User: The target is a ferritin-like diiron domain-containing protein from Eubacteriales: MDIKGTRTEQNLWNAFSGESMARNKYLFFADKAQQEGYAEVAELFERMAQNEGVHGKLMYQRLCGIGSTADNLQEAMTGEYGEWTKLYPGYAQTAREEGLDEIAVLFEQISQIEKDHEFRFMSALAGLKRNHPEKESEPVSQEQVVTVDGYRCVFCGAVFDHRPDVCGVCEAIGAFEPTTYRKKVSR
The starting design is a minibinder: MSMEEKEEELREALKGLSSEEKKDLLKDIIESLKKKYTDEEARELFEEFINSDESPEDKLDKYVKLLQKLLEKGEFSEEEAKYRLRMAKVILKN

Backbone model:
Amino acid sequence: MDIKGTRTEQNLWNAFSGESMARNKYLFFADKAQQEGYAEVAELFERMAQNEGVHGKLMYQRLCGIGSTADNLQEAMTGEYGEWTKLYPGYAQTAREEGLDEIAVLFEQISQIEKDHEFRFMSALAGLKRNHPEKESEPVSQEQVVTVDGYRCVFCGAVFDHRPDVCGVCEAIGAFEPTTYRKKVSR
Amino acid sequence: MSMEEKEEELREALKGLSSEEKKDLLKDIIESLKKKYTDEEARELFEEFINSDESPEDKLDKYVKLLQKLLEKGEFSEEEAKYRLRMAKVILKN
């Protein structure tokens, strides 16, 4: 089904962006909670960040899909190229025009890091050519460390330790199924 | 990383690749660059380069012309052009 040009496509992009920002913020908050000795709160933030990442993946799969590793390396190279050649240099110039020199320096430093990231992706792509024949992707399991029990919302896919009456993610009522899911130990 | 460090790391990554695989790598890199350009003349130059079936020396000459065109259009900095040319030389000549 083609979503191109629809309002739903725009909503998927906006939601992906929001979920991605929330994920990063929760990881920062987890780090702070850990530093302050609130290990259980830190774990809560990390768990919420993981859930935001799953939501982001569901949206991204519908917007663009997840390609082969070679395709993904090329896409990453393209993104990093744009960032170090145009995006961050432009931001740095604007920041200097506004008298925000410390922020301009930050953008310039990030730009040089992104140049190195592009090189790293290019180097990885070269290594991939050494060790393959190219094959069509096989199905891959999504996460593989520890299997835990839970309940899945049949509408949004949110998983809970305990069967809720109302889904906290999509507000659906009473539609949960028993499930198991894989929990990754590290990020 | 210095340019010299990048060149050496790239040479190491290229070890064991056939000439065909190196050409395929360069094609993939150029495809990534092409995706950022909407100018029709630049895109035609990228397409011509990607599709050429020439000796490494002839491909490198065409690449130099492409980079010069992008510099003239203000699409490339001299730093970017130097980087791209040095990497292409490592790929095509090693």
């Amino acid at each position: 089904m083609d979503i191109k040009g629809t309002r739903t496509e725009q909503n998927l992009w906006n939601a992906f962006s929001g979920e991605s920002m929330a994920r990063n913020k929760y990881l920062f908050f987890a780090d702070k909670a850990q530093q302050e000795g609130y290990a259980e709160v830190a774990e809560l933030f990390e768990r919420m960040a993981q859930n935001e990442g799953v939501h982001g993946k569901l949206m991204y799969q519908r917007l663009c899909g997840i390609g082969s590793t070679a395709d993904n390396l090329q896409e990453a190279m393209t993104g990093e190229y744009g960032e170090w050649t145009k995006l961050y240099p432009g931001y740095a110039q604007t920041a200097r025009e506004e008298g925000l020199d410390e922020i301009a320096v930050l953008f310039e430093q990030i730009s040089q890091i992104e140049k190195d990231h592009e090189f790293r992706f290019m180097s990885a792509l070269a290594g991939l050519k050494r060790n393959h024949p190219e094959k069509e992707s096989e199905p891959v399991s999504q996460e593989q460390v520890v299997t835990v029990d839970g309940y899945r919302c049949v509408f949004c896919g949110a998983v809970f330790d305990h069967r809720p009456d109302v889904c906290g993610v999509c507000e659906a009522i009473g539609a949960f199924e028993p499930t198991t899911y894989r929990k990754k130990v590290s990020r | 990383m210095s340019m010299e460090e990048k060149e050496e790391e790239l040479r190491e990554a290229l070890k064991g690749l056939s000439s065909e695989e190196k050409k395929d790598l360069l094609k993939d890199i150029i495809e990534s660059l092409k995706k950022k350009y909407t100018d029709e003349e630049a895109r035609e130059l990228f397409e011509e380069f990607i599709n050429s079936d020439e000796s490494p020396e002839d491909k490198l000459d065409k690449y130099v012309k492409l980079l010069q065109k992008l510099l003239e259009k203000g699409e490339f900095s001299e730093e970017e052009a130097k980087y791209r040319l040095r990497m292409a030389k490592v790929i095509l000549k090693n």
How does it sit?

Reply: Every structure and binding change here is a computational prediction, not an observation. The binder lays helices 1, 2 and 5 against a mostly helical face of the target. Helix 1 covers target Phe119, and its end hydrogen-bonds to target Arg130 through the backbone. Helix 2 runs from target Lys129 past Leu125 and Met122 to Thr78 and Tyr81. Helix 5 also meets target Tyr81 and forms salt bridges with target Lys115 and Glu118.

User: Would D28W tighten or loosen the grip on the target?

Reply: Loosen it sharply, by prediction. Asp28, in binder helix 2, pairs with target Lys129 and touches Gln74 and Leu125. The variant has no reliable pose, but tryptophan's bulk and lack of charge are plausible causes.

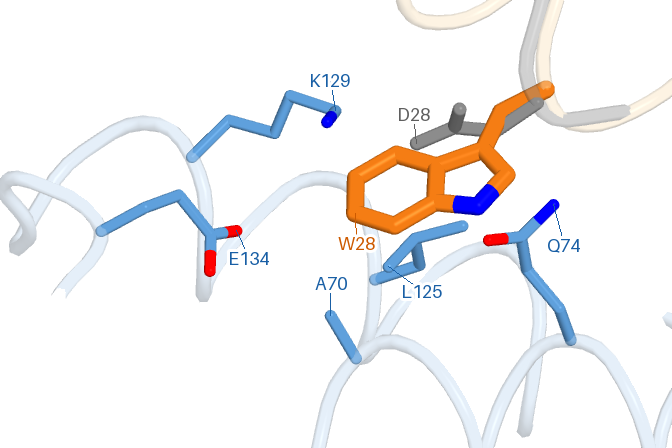
D28W, overlaid on the earlier pose near target Gln74, Leu125 and Lys129, with the old side chain gray, the new one orange and target residues blue. Each close-up shows one of several predicted models, with close polar atoms joined by dashes; the discussion ignores those that don't recur across predictions.

User: If you tried A13G, what outcome would you anticipate?

Reply: A predicted decline in binding. The backbone of binder Ala13 hydrogen-bonds to target Arg130. Glycine could do that too, but its flexibility may fray the end of helix 1. The variant's placement is uncertain.

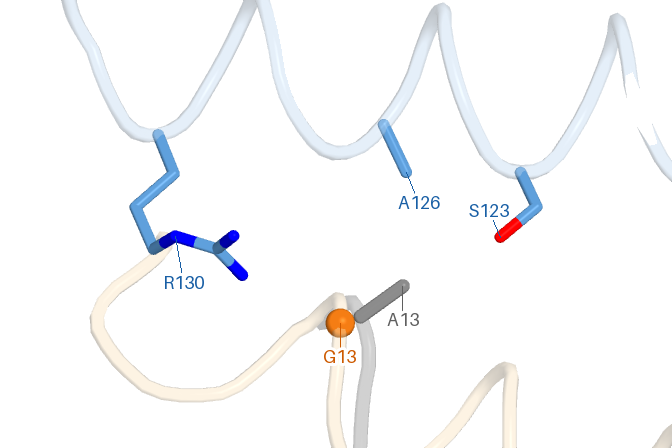
A13G near target Ala126 and Arg130.

User: Before I put D24Q on the order sheet, does it hurt binding?

Reply: Yes, predicted binding suffers badly, and no dependable pose emerges. Asp24, in binder helix 2, also forms a salt bridge with target Lys129. Neutral glutamine cannot replace that attraction, which probably explains the loss.

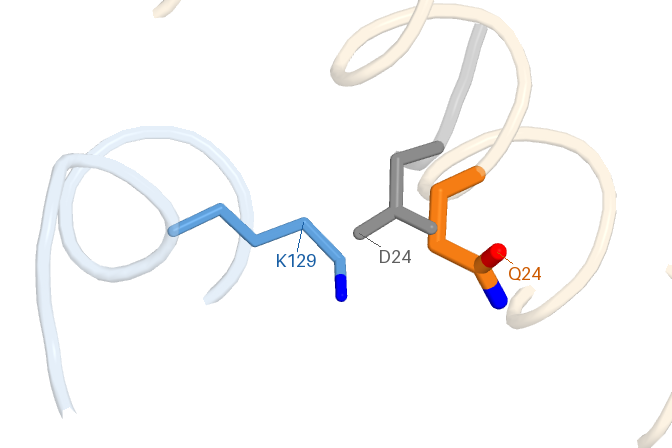
D24Q beside target Lys129.

User: If the D28F variant were made, would it lose grip?

Reply: Yes, its modelled grip loosens greatly, leaving the pose unresolved. Like tryptophan, phenylalanine removes the charge facing target Lys129. Both results suggest that a ring beside target Leu125 is a poor trade for that salt bridge.

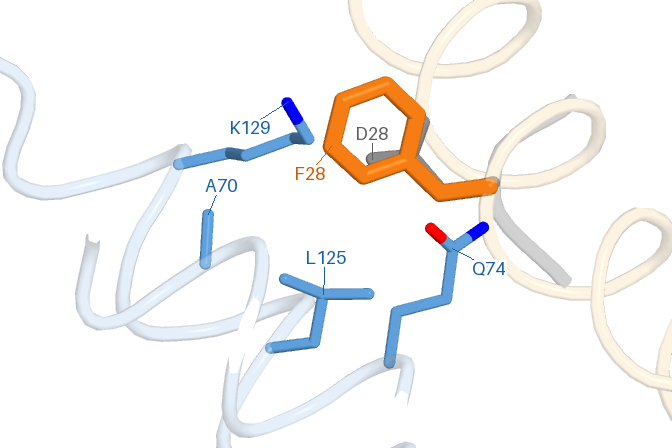
D28F near target Gln74, Leu125 and Lys129.

User: Would R84M tighten or loosen the grip?

Reply: Loosen it considerably, the prediction says. Arg84, in binder helix 5, rests against target Tyr81 and pairs with Glu118. Methionine offers neither partner a strong polar interaction, which may matter, though its contacts cannot be trusted.

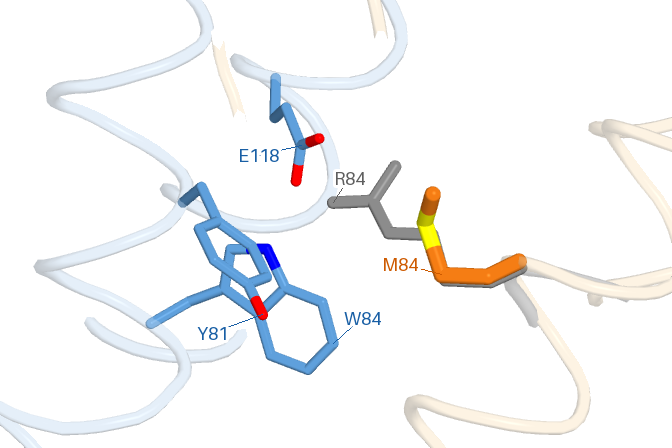
R84M, overlaid on the earlier pose near target Tyr81, Trp84 and Glu118.

User: What would you anticipate from S32R?

Reply: A steep decline in predicted binding. Ser32, in binder helix 2, hydrogen-bonds to the backbone of target Gln74 and touches Thr78. Arginine may be too long for this spot, and the variant finds no convincing placement.

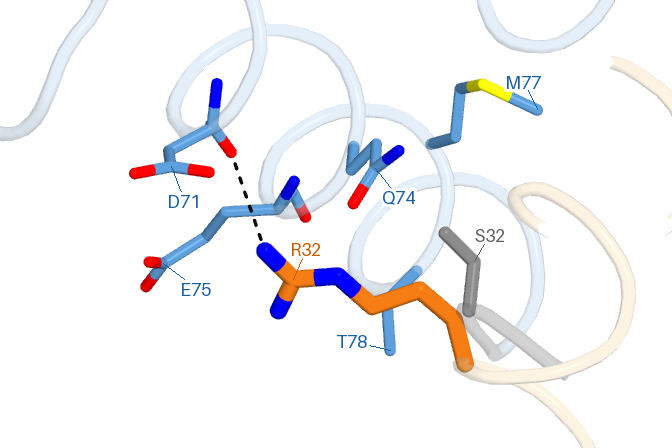
S32R near target Gln74, Met77 and Thr78.

User: Before I order Y83N, does it hurt binding?

Reply: Yes, binding is expected to suffer heavily, and the pose becomes doubtful. Tyr83, in binder helix 5, lies against target Lys115. Asparagine probably cannot replace the broad surface of its ring.

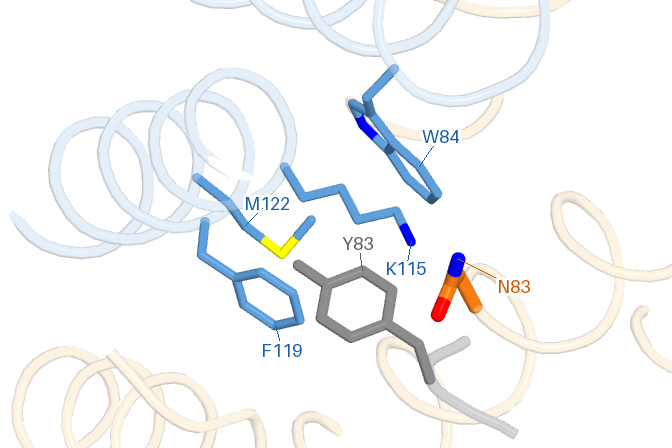
Y83N near target Trp84, Lys115 and Met122.

User: Would the R84D variant lose grip?

Reply: No, its predicted grip stays about the same. Aspartate gives up the salt bridge to target Glu118 but hydrogen-bonds to Tyr81. Binder Lys36 gains a hydrogen bond to target Thr85, and binder Glu79 and Tyr83 reach target Trp84. The bridge thus looks replaceable, but the starting design remains the running best.

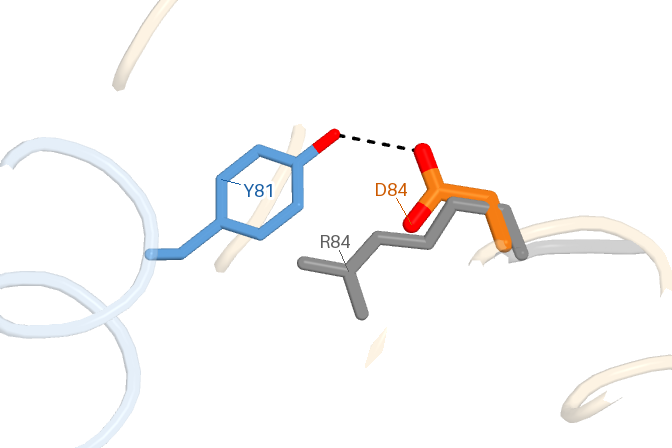
R84D beside target Tyr81, with the old binder overlaid on the new pose.

User: Would S32V tighten or loosen the grip?

Reply: Tighten it, in the model. Valine gives up serine's hydrogen bond and nestles against target Met77, Thr78 and Tyr81, suggesting that this patch suits a compact nonpolar group. Binder Lys36 bonds to target Thr85 and binder Tyr83 meets target Trp84, while binder Tyr37 loses its hydrogen bond to target Tyr81. This step becomes the running best.

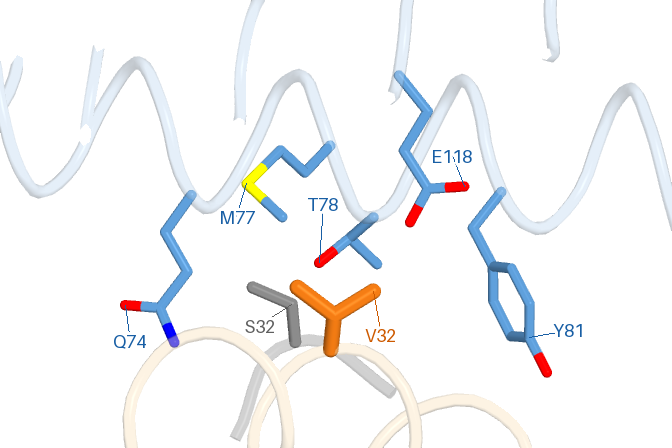
S32V among target Gln74, Met77, Thr78 and Tyr81.

User: If you tried K15R on that design, what would you anticipate?

Reply: Essentially no change in predicted binding. This binder loop residue holds target Arg130 through its backbone, which either side chain allows. Arginine adds a contact with target Ser137 to no evident benefit, so Lys15 stays.

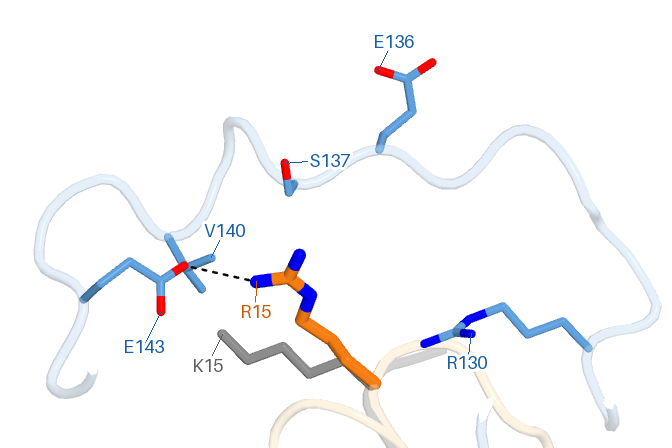
K15R near target Arg130 and Ser137, with the old binder overlaid on the new pose.

User: Before I order A13P+Y37M+E79L, does it hurt binding?

Reply: Yes, computed binding drops far below the running best, with no credible pose. Proline could distort binder helix 1 near target Arg130, and leucine removes helix 5's salt bridge to target Lys115. Binder Tyr37, in a loop, only grazes target Tyr81 beforehand. The blame cannot be assigned to any one substitution.

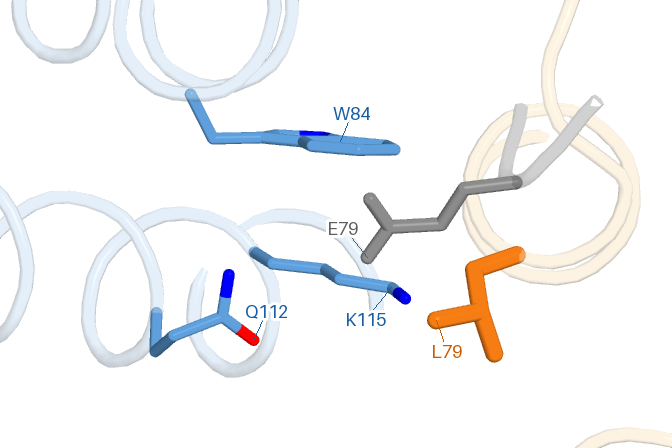
E79L, overlaid on the earlier pose near target Trp84, Gln112 and Lys115.

User: Would the R84N variant lose grip?

Reply: No, its grip is predicted to tighten. Like aspartate, asparagine trades the bridge to target Glu118 for a hydrogen bond to Tyr81, but it brings no negative charge near that glutamate. That may help, although the aspartate variant lacks Val32, clouding the comparison. Binder Glu79 also bonds to target Gln112, and binder Lys6 no longer sits close to the like-charged target Lys115. The running best now carries S32V+R84N.

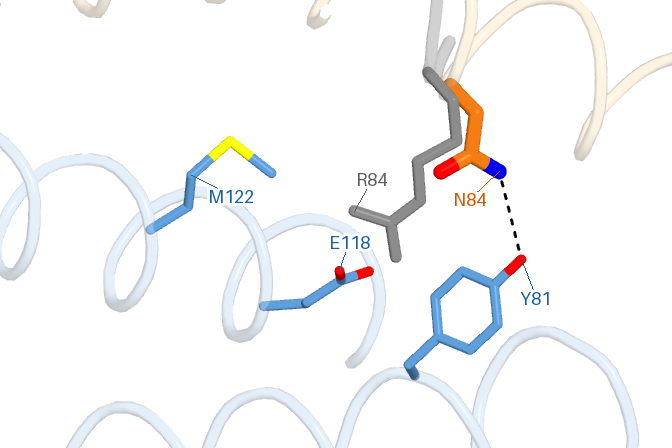
R84N near target Tyr81, Glu118 and Met122.

User: Would K6E+A13T+K36Y tighten or loosen the grip?

Reply: Loosen it markedly, by prediction. In binder helix 1, Glu6 turns a salt bridge with target Asp116 into a meeting of like charges, and Thr13 touches target Ala126 but loses the bond to Arg130. In helix 2, Tyr36 lies against target Tyr81, Gly82 and Lys86 but drops the bond to Thr85. Binder Glu79 also lets go of target Gln112. Any of these could contribute.

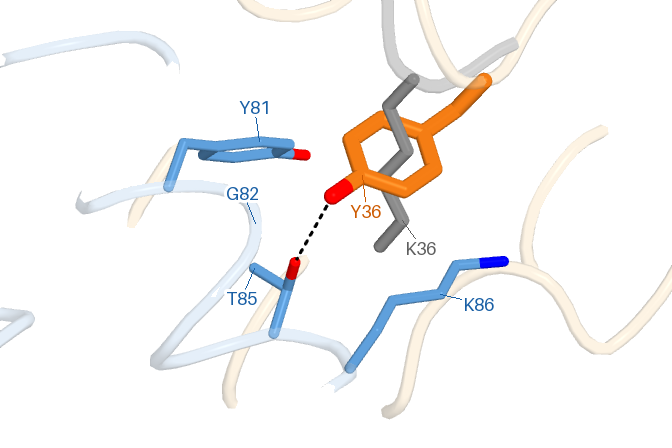
K36Y near target Tyr81, Gly82, Thr85 and Lys86.

User: What would you anticipate from K6G+L25Q+E79I?

Reply: A large predicted decline, with no trustworthy pose. Glycine removes the binder's bridge to target Asp116, and isoleucine removes its polar links to target Gln112 and Lys115. Glutamine puts a polar group where helix 2 covers target Leu125 and Ala126. Their separate effects are unknown.

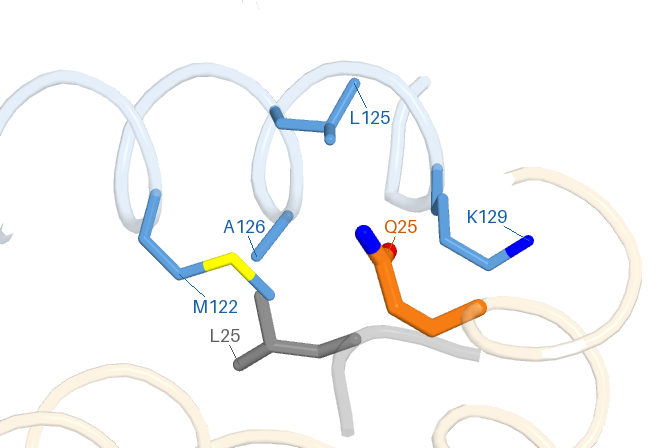
L25Q near target Met122, Leu125, Ala126 and Lys129.

User: Before I order K36N, does it hurt binding?

Reply: Yes, modelled binding suffers severely. Binder Lys36 lies along target Tyr81 and hydrogen-bonds to Thr85. The shorter asparagine may fall short of that threonine, though the pose is too uncertain to tell.

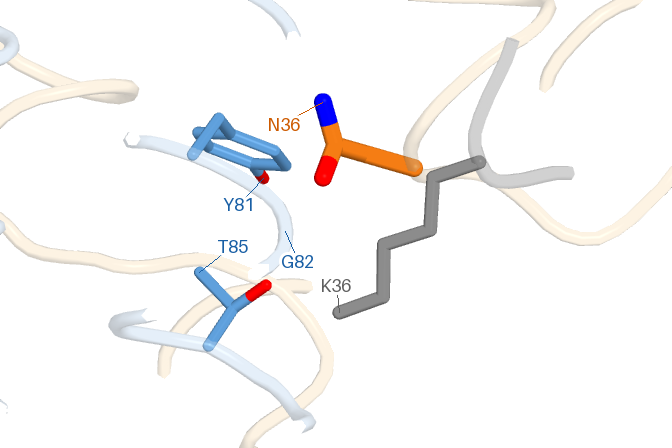
K36N, overlaid on the earlier pose near target Tyr81, Gly82 and Thr85.

User: Would the E31K+L33I+K36N variant lose grip?

Reply: No, its predicted grip tightens, making it the running best. Binder Asn36 now hydrogen-bonds to the backbone of target Thr78 and Gly82 in place of Thr85, and binder Tyr37 bonds to target Lys86. Ile33 keeps leucine's contact with target Tyr81. Lys31 has no steady partner, where glutamate only brushes target Gln74, and binder Asp28 loses its backbone bond to that glutamine. Since K36N alone fares badly, its neighbours in helix 2 may help position it, but the contacts do not show how.

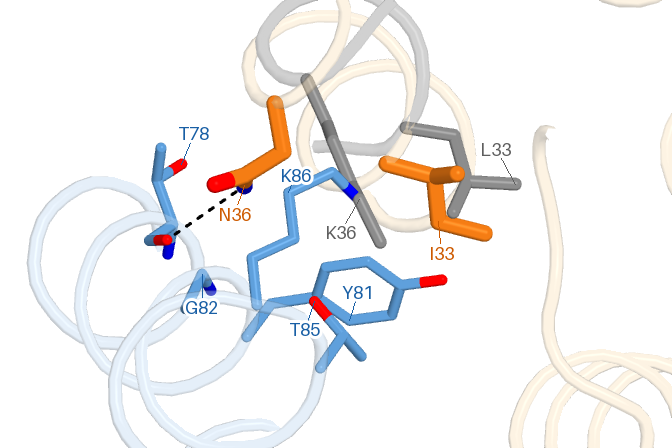
K36N and L33I near target Thr78, Tyr81, Gly82 and Lys86.

User: Which design comes out best overall?

Reply: The one carrying E31K+S32V+L33I+K36N+R84N, predicted with a confident interface to bind far better than the start: MSMEEKEEELREALKGLSSEEKKDLLKDIIKVIKKNYTDEEARELFEEFINSDESPEDKLDKYVKLLQKLLEKGEFSEEEAKYNLRMAKVILKN

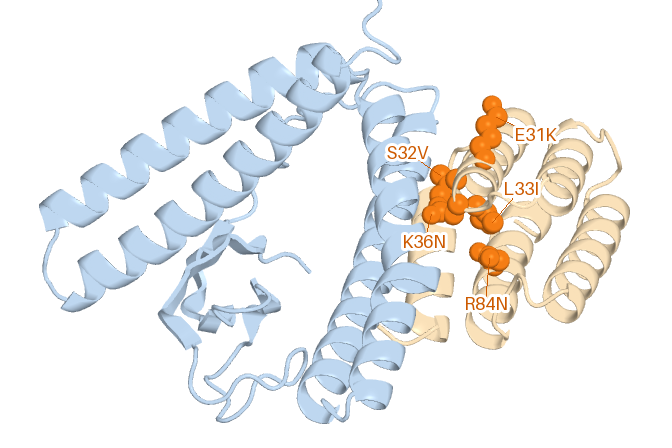
The whole final complex, with the target pale blue, the binder pale orange and side chains that differ from the start as orange spheres.

User: What does this target want from a binder?

Reply: Around target Tyr81, the predictions favor a compact nonpolar residue at binder position 32 and a short, neutral hydrogen-bonding one at 84. They also favor keeping binder Asp24 and Asp28 opposite target Lys129, the ring of binder Tyr83 against target Trp84, Lys115 and Met122, and binder Ala13 where the backbone meets target Arg130.

The best model also keeps binder Leu10, Leu25, Ile29 and Met87 over the nonpolar strip of target Phe119, Met122 and Leu125, with binder Lys6 and Glu79 paired to target Asp116 and Lys115. None of these is varied alone, so their importance is less certain.

In the binder, the predictions argue against aromatic rings at 28, a neutral amide at 24, arginine at 32, methionine at 84, asparagine at 83 and glycine at 13. They favor Asn36 only in the company of Lys31 and Ile33, so that position is best judged together with its neighbours.